Client: My target is a hydrogenase maturation protease from unclassified Theionarchaea, possibly just one domain: MAGKRNQGSRKENQIKEKEKDKSILVLGIGNPILTDDAVGILVVRELHNIDADVEEAAIGGMSLLDLILGYDTVIIVDAVKSPSKEKGRKSNEKGKGKKMPGTVSILQEHEIKRALHASSTHDVSFSEALELGRNLFPDEMPSTIIVIGIEVQDTETFSEIPTEPVRNAIPEAARMITELAETLRSHP

My starting design is a 67-residue minibinder: QPSIQFMIKKIIKLLKQIIKAAQSPDDDEDKRKKLAELIDILKFLIKQIKSIVRNRKKRRRKRRKSN

In silico complex, binder last:
Amino acid sequence: MAGKRNQGSRKENQIKEKEKDKSILVLGIGNPILTDDAVGILVVRELHNIDADVEEAAIGGMSLLDLILGYDTVIIVDAVKSPSKEKGRKSNEKGKGKKMPGTVSILQEHEIKRALHASSTHDVSFSEALELGRNLFPDEMPSTIIVIGIEVQDTETFSEIPTEPVRNAIPEAARMITELAETLRSHP
Amino acid sequence: QPSIQFMIKKIIKLLKQIIKAAQSPDDDEDKRKKLAELIDILKFLIKQIKSIVRNRKKRRRKRRKSN
Repeated sequence: MAGKRNQGSRKENQIKEKEKDKSILVLGIGNPILTDDAVGILVVRELHNIDADVEEAAIGGMSLLDLILGYDTVIIVDAVKSPSKEKGRKSNEKGKGKKMPGTVSILQEHEIKRALHASSTHDVSFSEALELGRNLFPDEMPSTIIVIGIEVQDTETFSEIPTEPVRNAIPEAARMITELAETLRSHP
Repeated sequence: QPSIQFMIKKIIKLLKQIIKAAQSPDDDEDKRKKLAELIDILKFLIKQIKSIVRNRKKRRRKRRKSN
């Protein structure tokens, strides 16, 4: 085999093989008894015919490493809060775009701190857990991590039913995740 | 099945012990011996986690082929 296998490009064949065997995890994070805080979990429960593993988690931090090691791509679904909703404090975060409850978006790296559970700091923050994982397990860490946020308005009321705008966002988020997973398998 | 989260907690505790031993006023030979023991344990735990991840990947590939 002196160099070429066939008429097709070897690089194109390698890319197609990686895409076919790519392992994808969709991870919903939340608390199912605190109204909108359940949204990440409820979204992933709506994923019925996705070519990905689907898992639920209650909290972030170091427990996320247990779930994500060994996957090529991880899609995290979590609630996000507007900074102006801080309890007992005046908000001094002017100039930030406020998103309405029920808005579904892919979070940029600087926005991940707004994710309620992925950014949680029980023992170690999400960013610290990722840094530790990359240092200790560079070959086992996902090459792609995507965080999908759903803007929430009530995470303190004791209820298994989200508020209406958040509840209406669940099917939209599930469709977005399904399409995203299909796109990631088709395109590098 | 062993939990990677549990082993990572052990790794963090072990890293703290390594830092403490490195900062100890003990004799250099005793310090070197203690550090070598702790580092060997650290390497073992990392290897175990990698093995668990590898086995999980194998199970996922078999399940996908069965479907």

Where does it sit?

Consultant: Its first helix meets the target's helical M62, S63, L65 and L132. Its second runs across the target's D66 and loop residues L69, G70, Y71, F137 and E140, reaching the acidic D51 and D53. All structures and binding effects here are computed, not measured. Each variant is compared with the incumbent, the best design so far.

Client: Binder I12 packs against target M62 and L132, and binder V53 against target L69 and E140. What is the net effect of I12W+V53Y?

Consultant: A large predicted loss, with no reliable pose. Either bulky ring might crowd the interface; this variant cannot separate them.

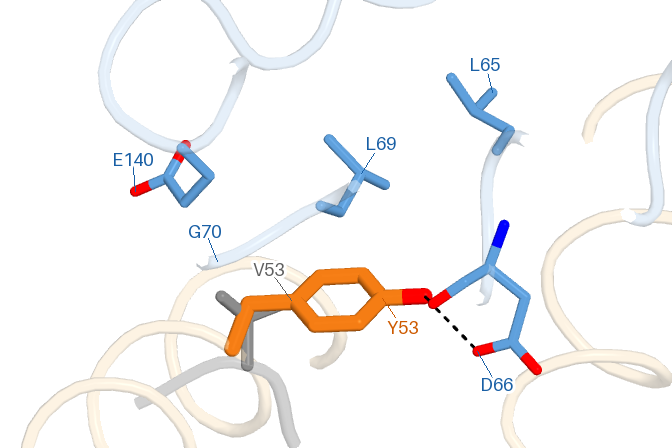
V53Y near target L65, D66, L69, G70 and E140, with the old side chain gray, the new one orange and target residues blue. In every panel, a dashed line is a polar contact in that particular model; the text counts only contacts that most of the models share.

Client: Binder I8 touches target M62 and L65, while binder R56 forms a salt bridge and backbone hydrogen bond with target D66. Is binding enhanced by I8F+R56H?

Consultant: No, predicted binding is essentially unaltered, so the incumbent stays. The pose shifts, and F8 meets target L65, A129, L132, G133 and F137. H56 keeps the hydrogen bond and touches target L69, but loses the salt bridge. Gains and losses may cancel.

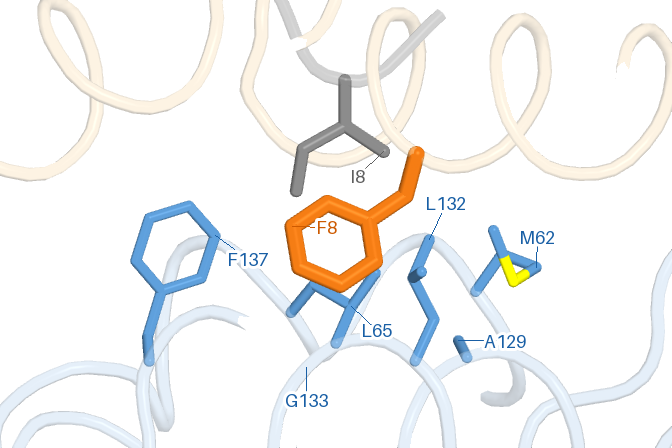
I8F with target M62, L65, A129, L132, G133 and F137.

Client: Binder I49 rests on target F137. Would I49P hurt the grip?

Consultant: Yes, predicted binding weakens sharply, and the placement is uncertain. Proline probably disrupts the second helix while removing a good hydrophobic partner for that ring.

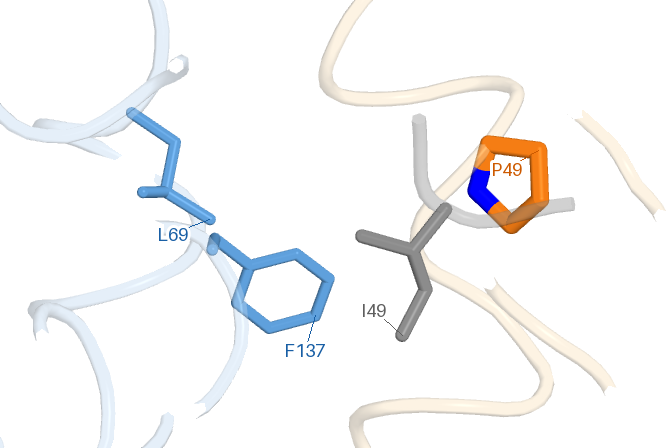
I49P beside target L69 and F137.

Client: Binder I46 also leans on target F137. Tell me plainly whether I46F helps or harms.

Consultant: It harms predicted binding and leaves no dependable pose. Phenylalanine is still hydrophobic, so its shape may be the problem.

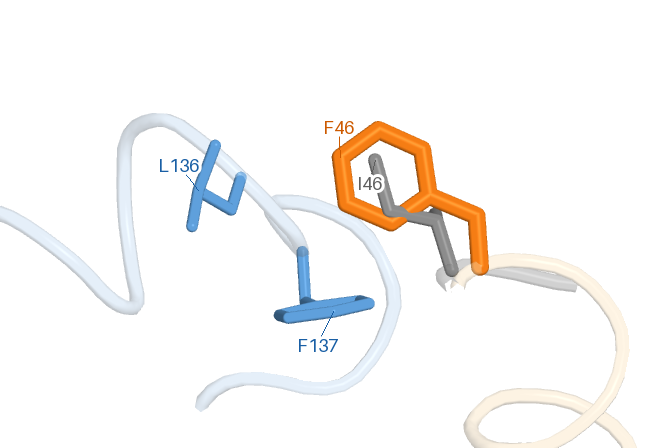
I46F beside target L136 and F137.

Client: Binder R63 forms a salt bridge with target D53. Binder R64 forms one with target D51, though it lies near the target's positive R185. What is the net effect of R63K+R64Q?

Consultant: A predicted loss, without a trustworthy pose. Glutamine gives up a charge and lysine shortens the reach, but the contacts do not establish the cause.

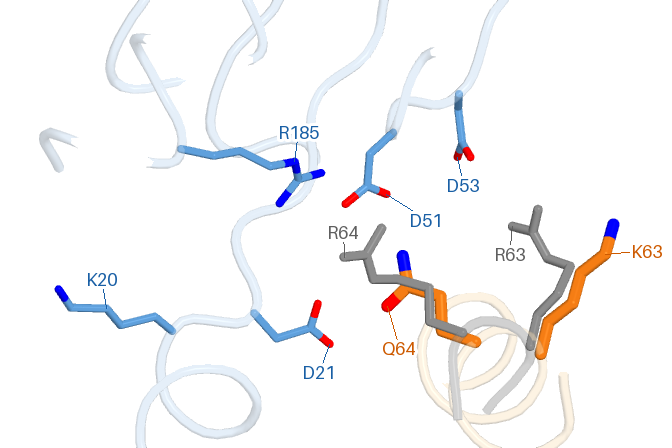
R63K+R64Q with target K20, D21, D51, D53 and R185.

Client: Binder I4, in the opening loop, packs against target D66. Is binding enhanced by I4L?

Consultant: No, it is predicted to fall steeply, with no settled pose. That contact does little to explain such a response to merely moving a side-chain branch.

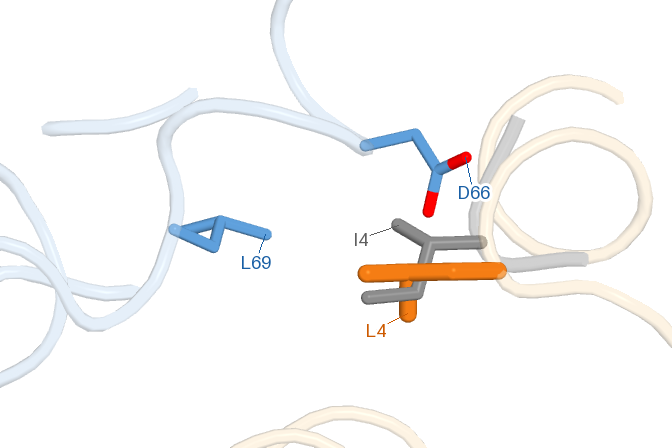
I4L near target D66 and L69.

Client: Binder Q5 touches target S63, and binder R56 pairs with target D66. Would Q5E+R56H hurt the grip?

Consultant: Yes, severely in the prediction, and no clear pose emerges. Adding an acid and removing a positive charge near target D66 is plausibly unfavorable. R56H is tolerated alongside I8F, which casts suspicion on Q5E without isolating it.

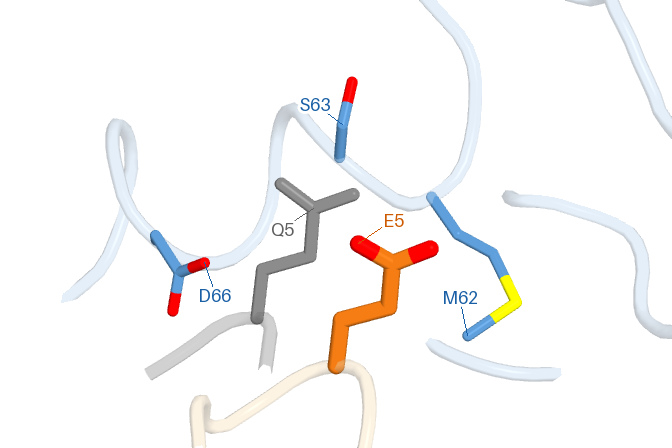
Q5E with target M62, S63 and D66.

Client: Binder R60 hydrogen-bonds to the backbone of target G70 and lies against target Y71. Does R60E help or harm?

Consultant: It greatly harms predicted binding, leaving the pose unresolved. Glutamate cannot replace arginine as a hydrogen-bond donor, and target D53 may repel it.

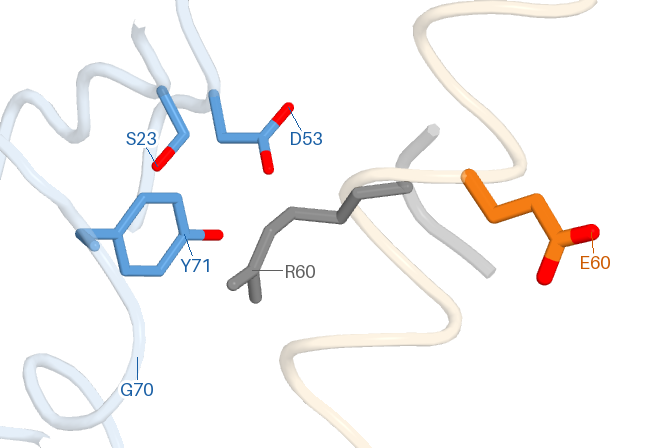
R60E with target S23, D53, G70 and Y71.

Client: Binder K57 touches target G70. What is the net effect of K57V?

Consultant: No net effect is predicted, so the incumbent stands. V57 packs against target L69, G70 and E140, but binder K50 loses target E140 and binder R60 loses its bond to target G70. It looks like an even trade.

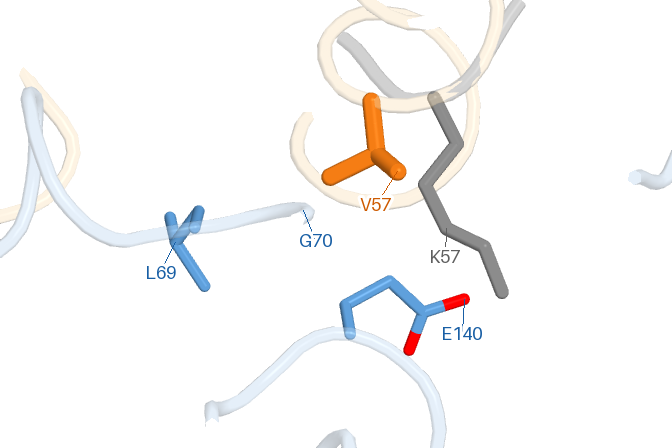
K57V with target L69, G70 and E140, the old binder overlaid on the new pose.

Client: Back to binder I49, against target F137. Is binding enhanced by I49R?

Consultant: No, it is greatly diminished in the prediction, with no credible placement. Arginine suits helices but is costly to bury. Together with the proline result, this suggests a need for hydrophobic packing here.

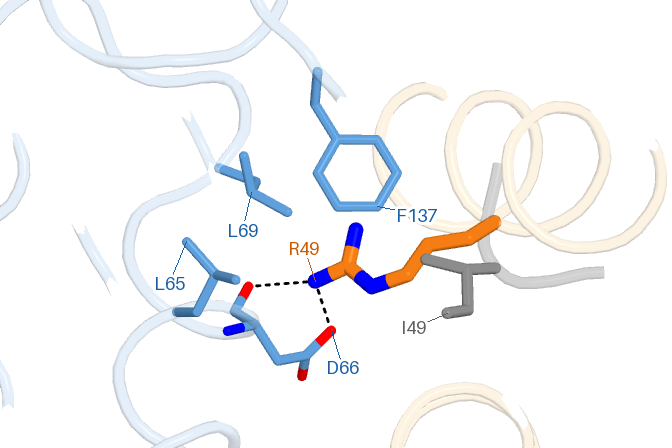
I49R among target L65, D66, L69 and F137.

Client: Binder Q5 touches target S63, and binder R64 pairs with target D51 near R185. Would Q5M+R64K hurt the grip?

Consultant: No, predicted binding holds steady, and the incumbent remains. M5 touches target M62 as well as S63. K64 keeps both the salt bridge and the awkward proximity to target R185, so the chemistry seems little changed.

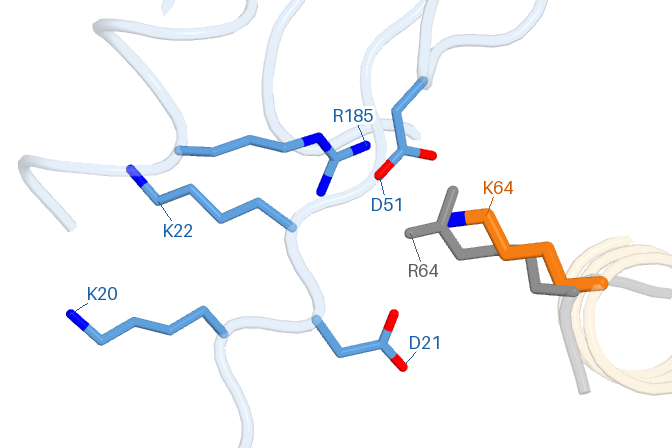
R64K with target K20, D21, K22, D51 and R185.

Client: Again, binder Q5 sits on target S63, and binder R63 pairs with target D53. Tell me plainly whether Q5R+R63E helps or harms.

Consultant: It helps predicted binding and becomes the incumbent. R5 packs against target S63 and D66, while E63 has no lasting target contact. The binder's I4 backbone gains a hydrogen bond to target D66, and its R61 a salt bridge to target D21, though its R60 loses the bond to target G70. Positive charge near target D66 may help, but neither substitution can take the credit alone.

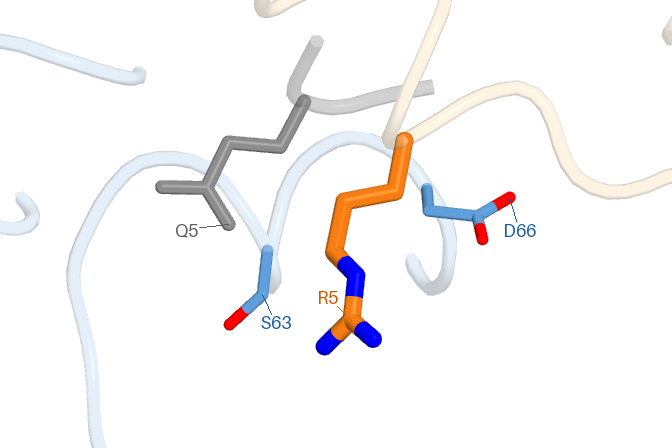
Q5R beside target S63 and D66.

Client: In this incumbent, binder K50 lies against target F137 and E140. What is the net effect of K50W?

Consultant: A large predicted loss, with no convincing pose. Lysine offers a flexible stem for the ring and a positive tip near the acid, a combination tryptophan lacks.

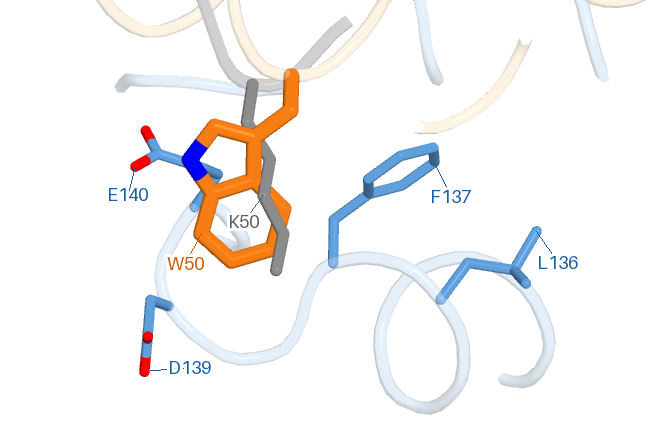
K50W with target L136, F137, D139 and E140.

Client: Binder K50 has those same contacts, and binder R64 now just sits near target R185. Is binding enhanced by K50Y+R64Y?

Consultant: No, predicted binding drops sharply and the pose is doubtful. Removing a possible repulsion does not rescue the pair. Losing lysine 50 may again matter, although R64Y could contribute.

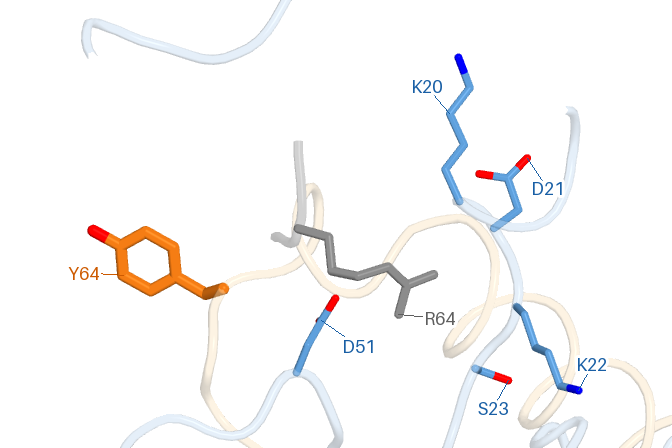
R64Y near target K20, D21, K22, S23 and D51, the variant overlaid on the earlier design's pose.

Client: Binder K50 spans target F137 and E140, and binder V53 touches target L69 and E140. Would K50L+V53S hurt the grip?

Consultant: Yes, a severe weakening is predicted, without a reliable pose. Leucine removes the charge near target E140, and serine offers target L69 less hydrophobic surface. Either could be responsible.

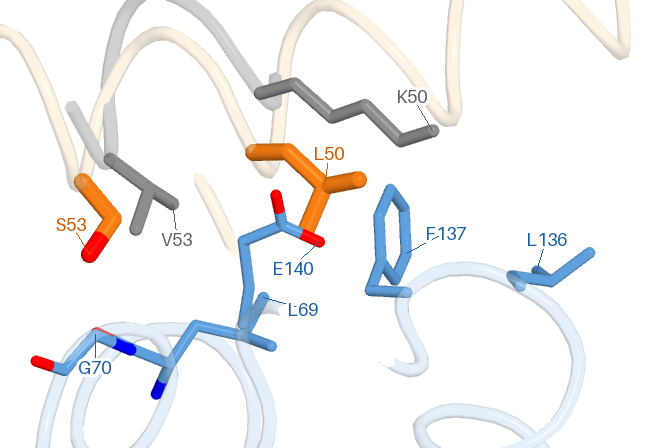
K50L+V53S with target L69, G70, L136, F137 and E140, the variant overlaid on the earlier design's pose.

Client: Binder I8 now touches only target L65. Does I8L help or harm?

Consultant: It helps in the prediction and joins the incumbent. L8 reaches target M62, L65, D66 and F137. Binder R5 gains a salt bridge to target D66, while binder I4 loses its backbone bond there. Leucine branches farther from the backbone, which probably fits this hydrophobic patch better.

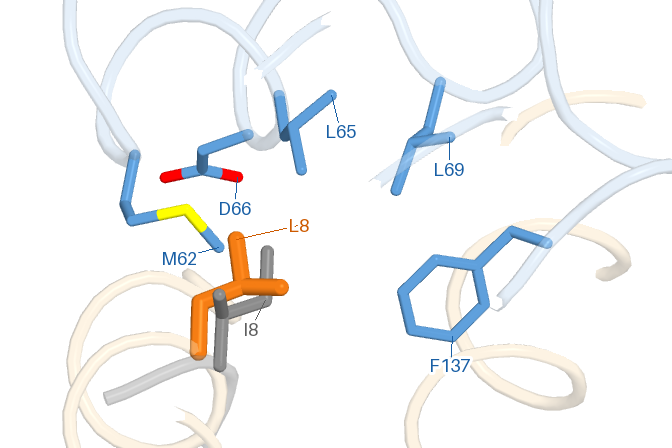
I8L among target M62, L65, D66, L69 and F137.

Client: Binder I12 now packs against target M62 and V124. What is the net effect of I12W?

Consultant: A large predicted gain, making this the incumbent. W12 keeps both partners and adds target E128 and L132. Binder K9 now touches target M62, and binder R5 gains a backbone hydrogen bond with target D66. The broad ring likely covers surface that isoleucine cannot reach. That makes V53Y the suspect in the earlier pairing, although the rest of the binder also differs.

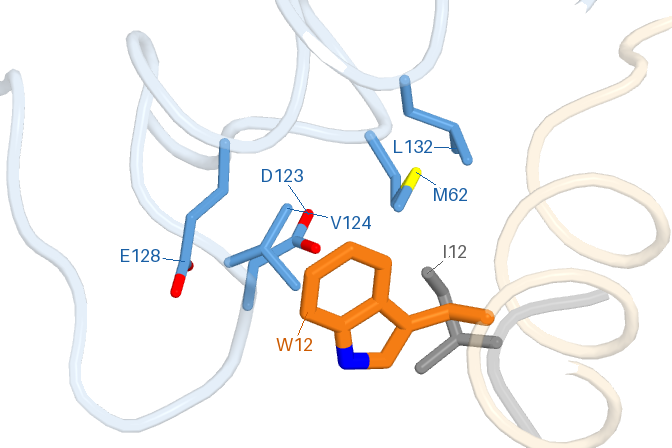
I12W with target M62, D123, V124, E128 and L132.

Client: Binder R60 now hydrogen-bonds to target Y71 and packs against it. Is binding enhanced by R60F?

Consultant: No, predicted binding is diminished. F60 packs against target G70 and Y71 but loses the hydrogen bond. Binder R61 gains a salt bridge to target D72 and binder K65 touches target D21, apparently without compensating. As with glutamate, losing a positively charged donor may be the cost.

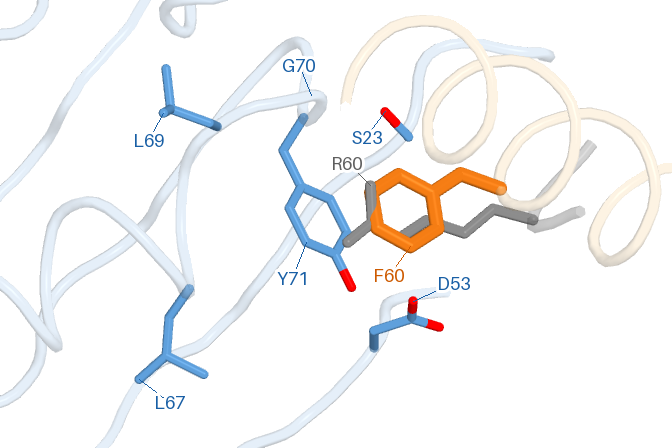
R60F with target D53, L69, G70 and Y71.

Client: Which design comes out best overall?

Consultant: The one carrying Q5R+I8L+I12W+R63E, with a confidently modelled interface and predicted binding far better than at the start: QPSIRFMLKKIWKLLKQIIKAAQSPDDDEDKRKKLAELIDILKFLIKQIKSIVRNRKKRRRKERKSN

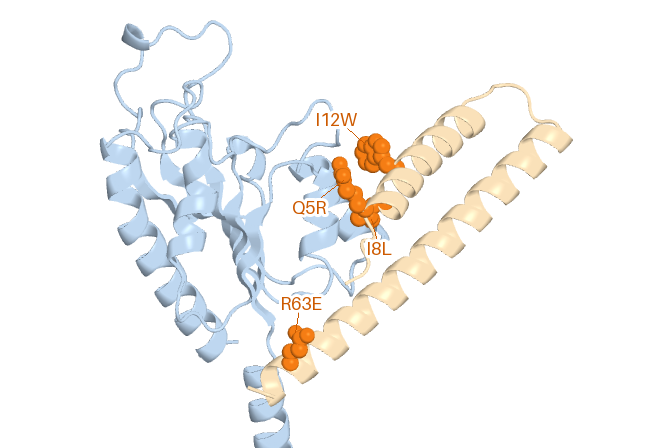
The whole final complex, with the target pale blue, the binder pale orange and side chains that differ from the start as orange spheres.

Client: So what does this target want from a binder?

Consultant: The predictions favor covering its hydrophobic patch, with leucine at binder position 8 against target M62, L65 and F137, and tryptophan at 12 across target M62, V124 and L132. They favor keeping binder I46 and I49 on target F137, V53 on target L69, and I4 on target D66.

Around that patch, they favor long, positive side chains: binder R5 and R56 by target D66, K50 by target E140, and R60 at target Y71. The evidence for positions 5, 53 and 56 comes only from paired substitutions. Binder position 57 tolerates valine, and the salt bridge from 63 appears dispensable.

They argue against proline or arginine at binder position 49, phenylalanine at 46, leucine at 4, an acid or phenylalanine at 60, and probably an acid at 5 or losing the lysine at 50. Extra bulk is favored at 12, while every aromatic tried on the second helix belongs to a variant with no predicted gain.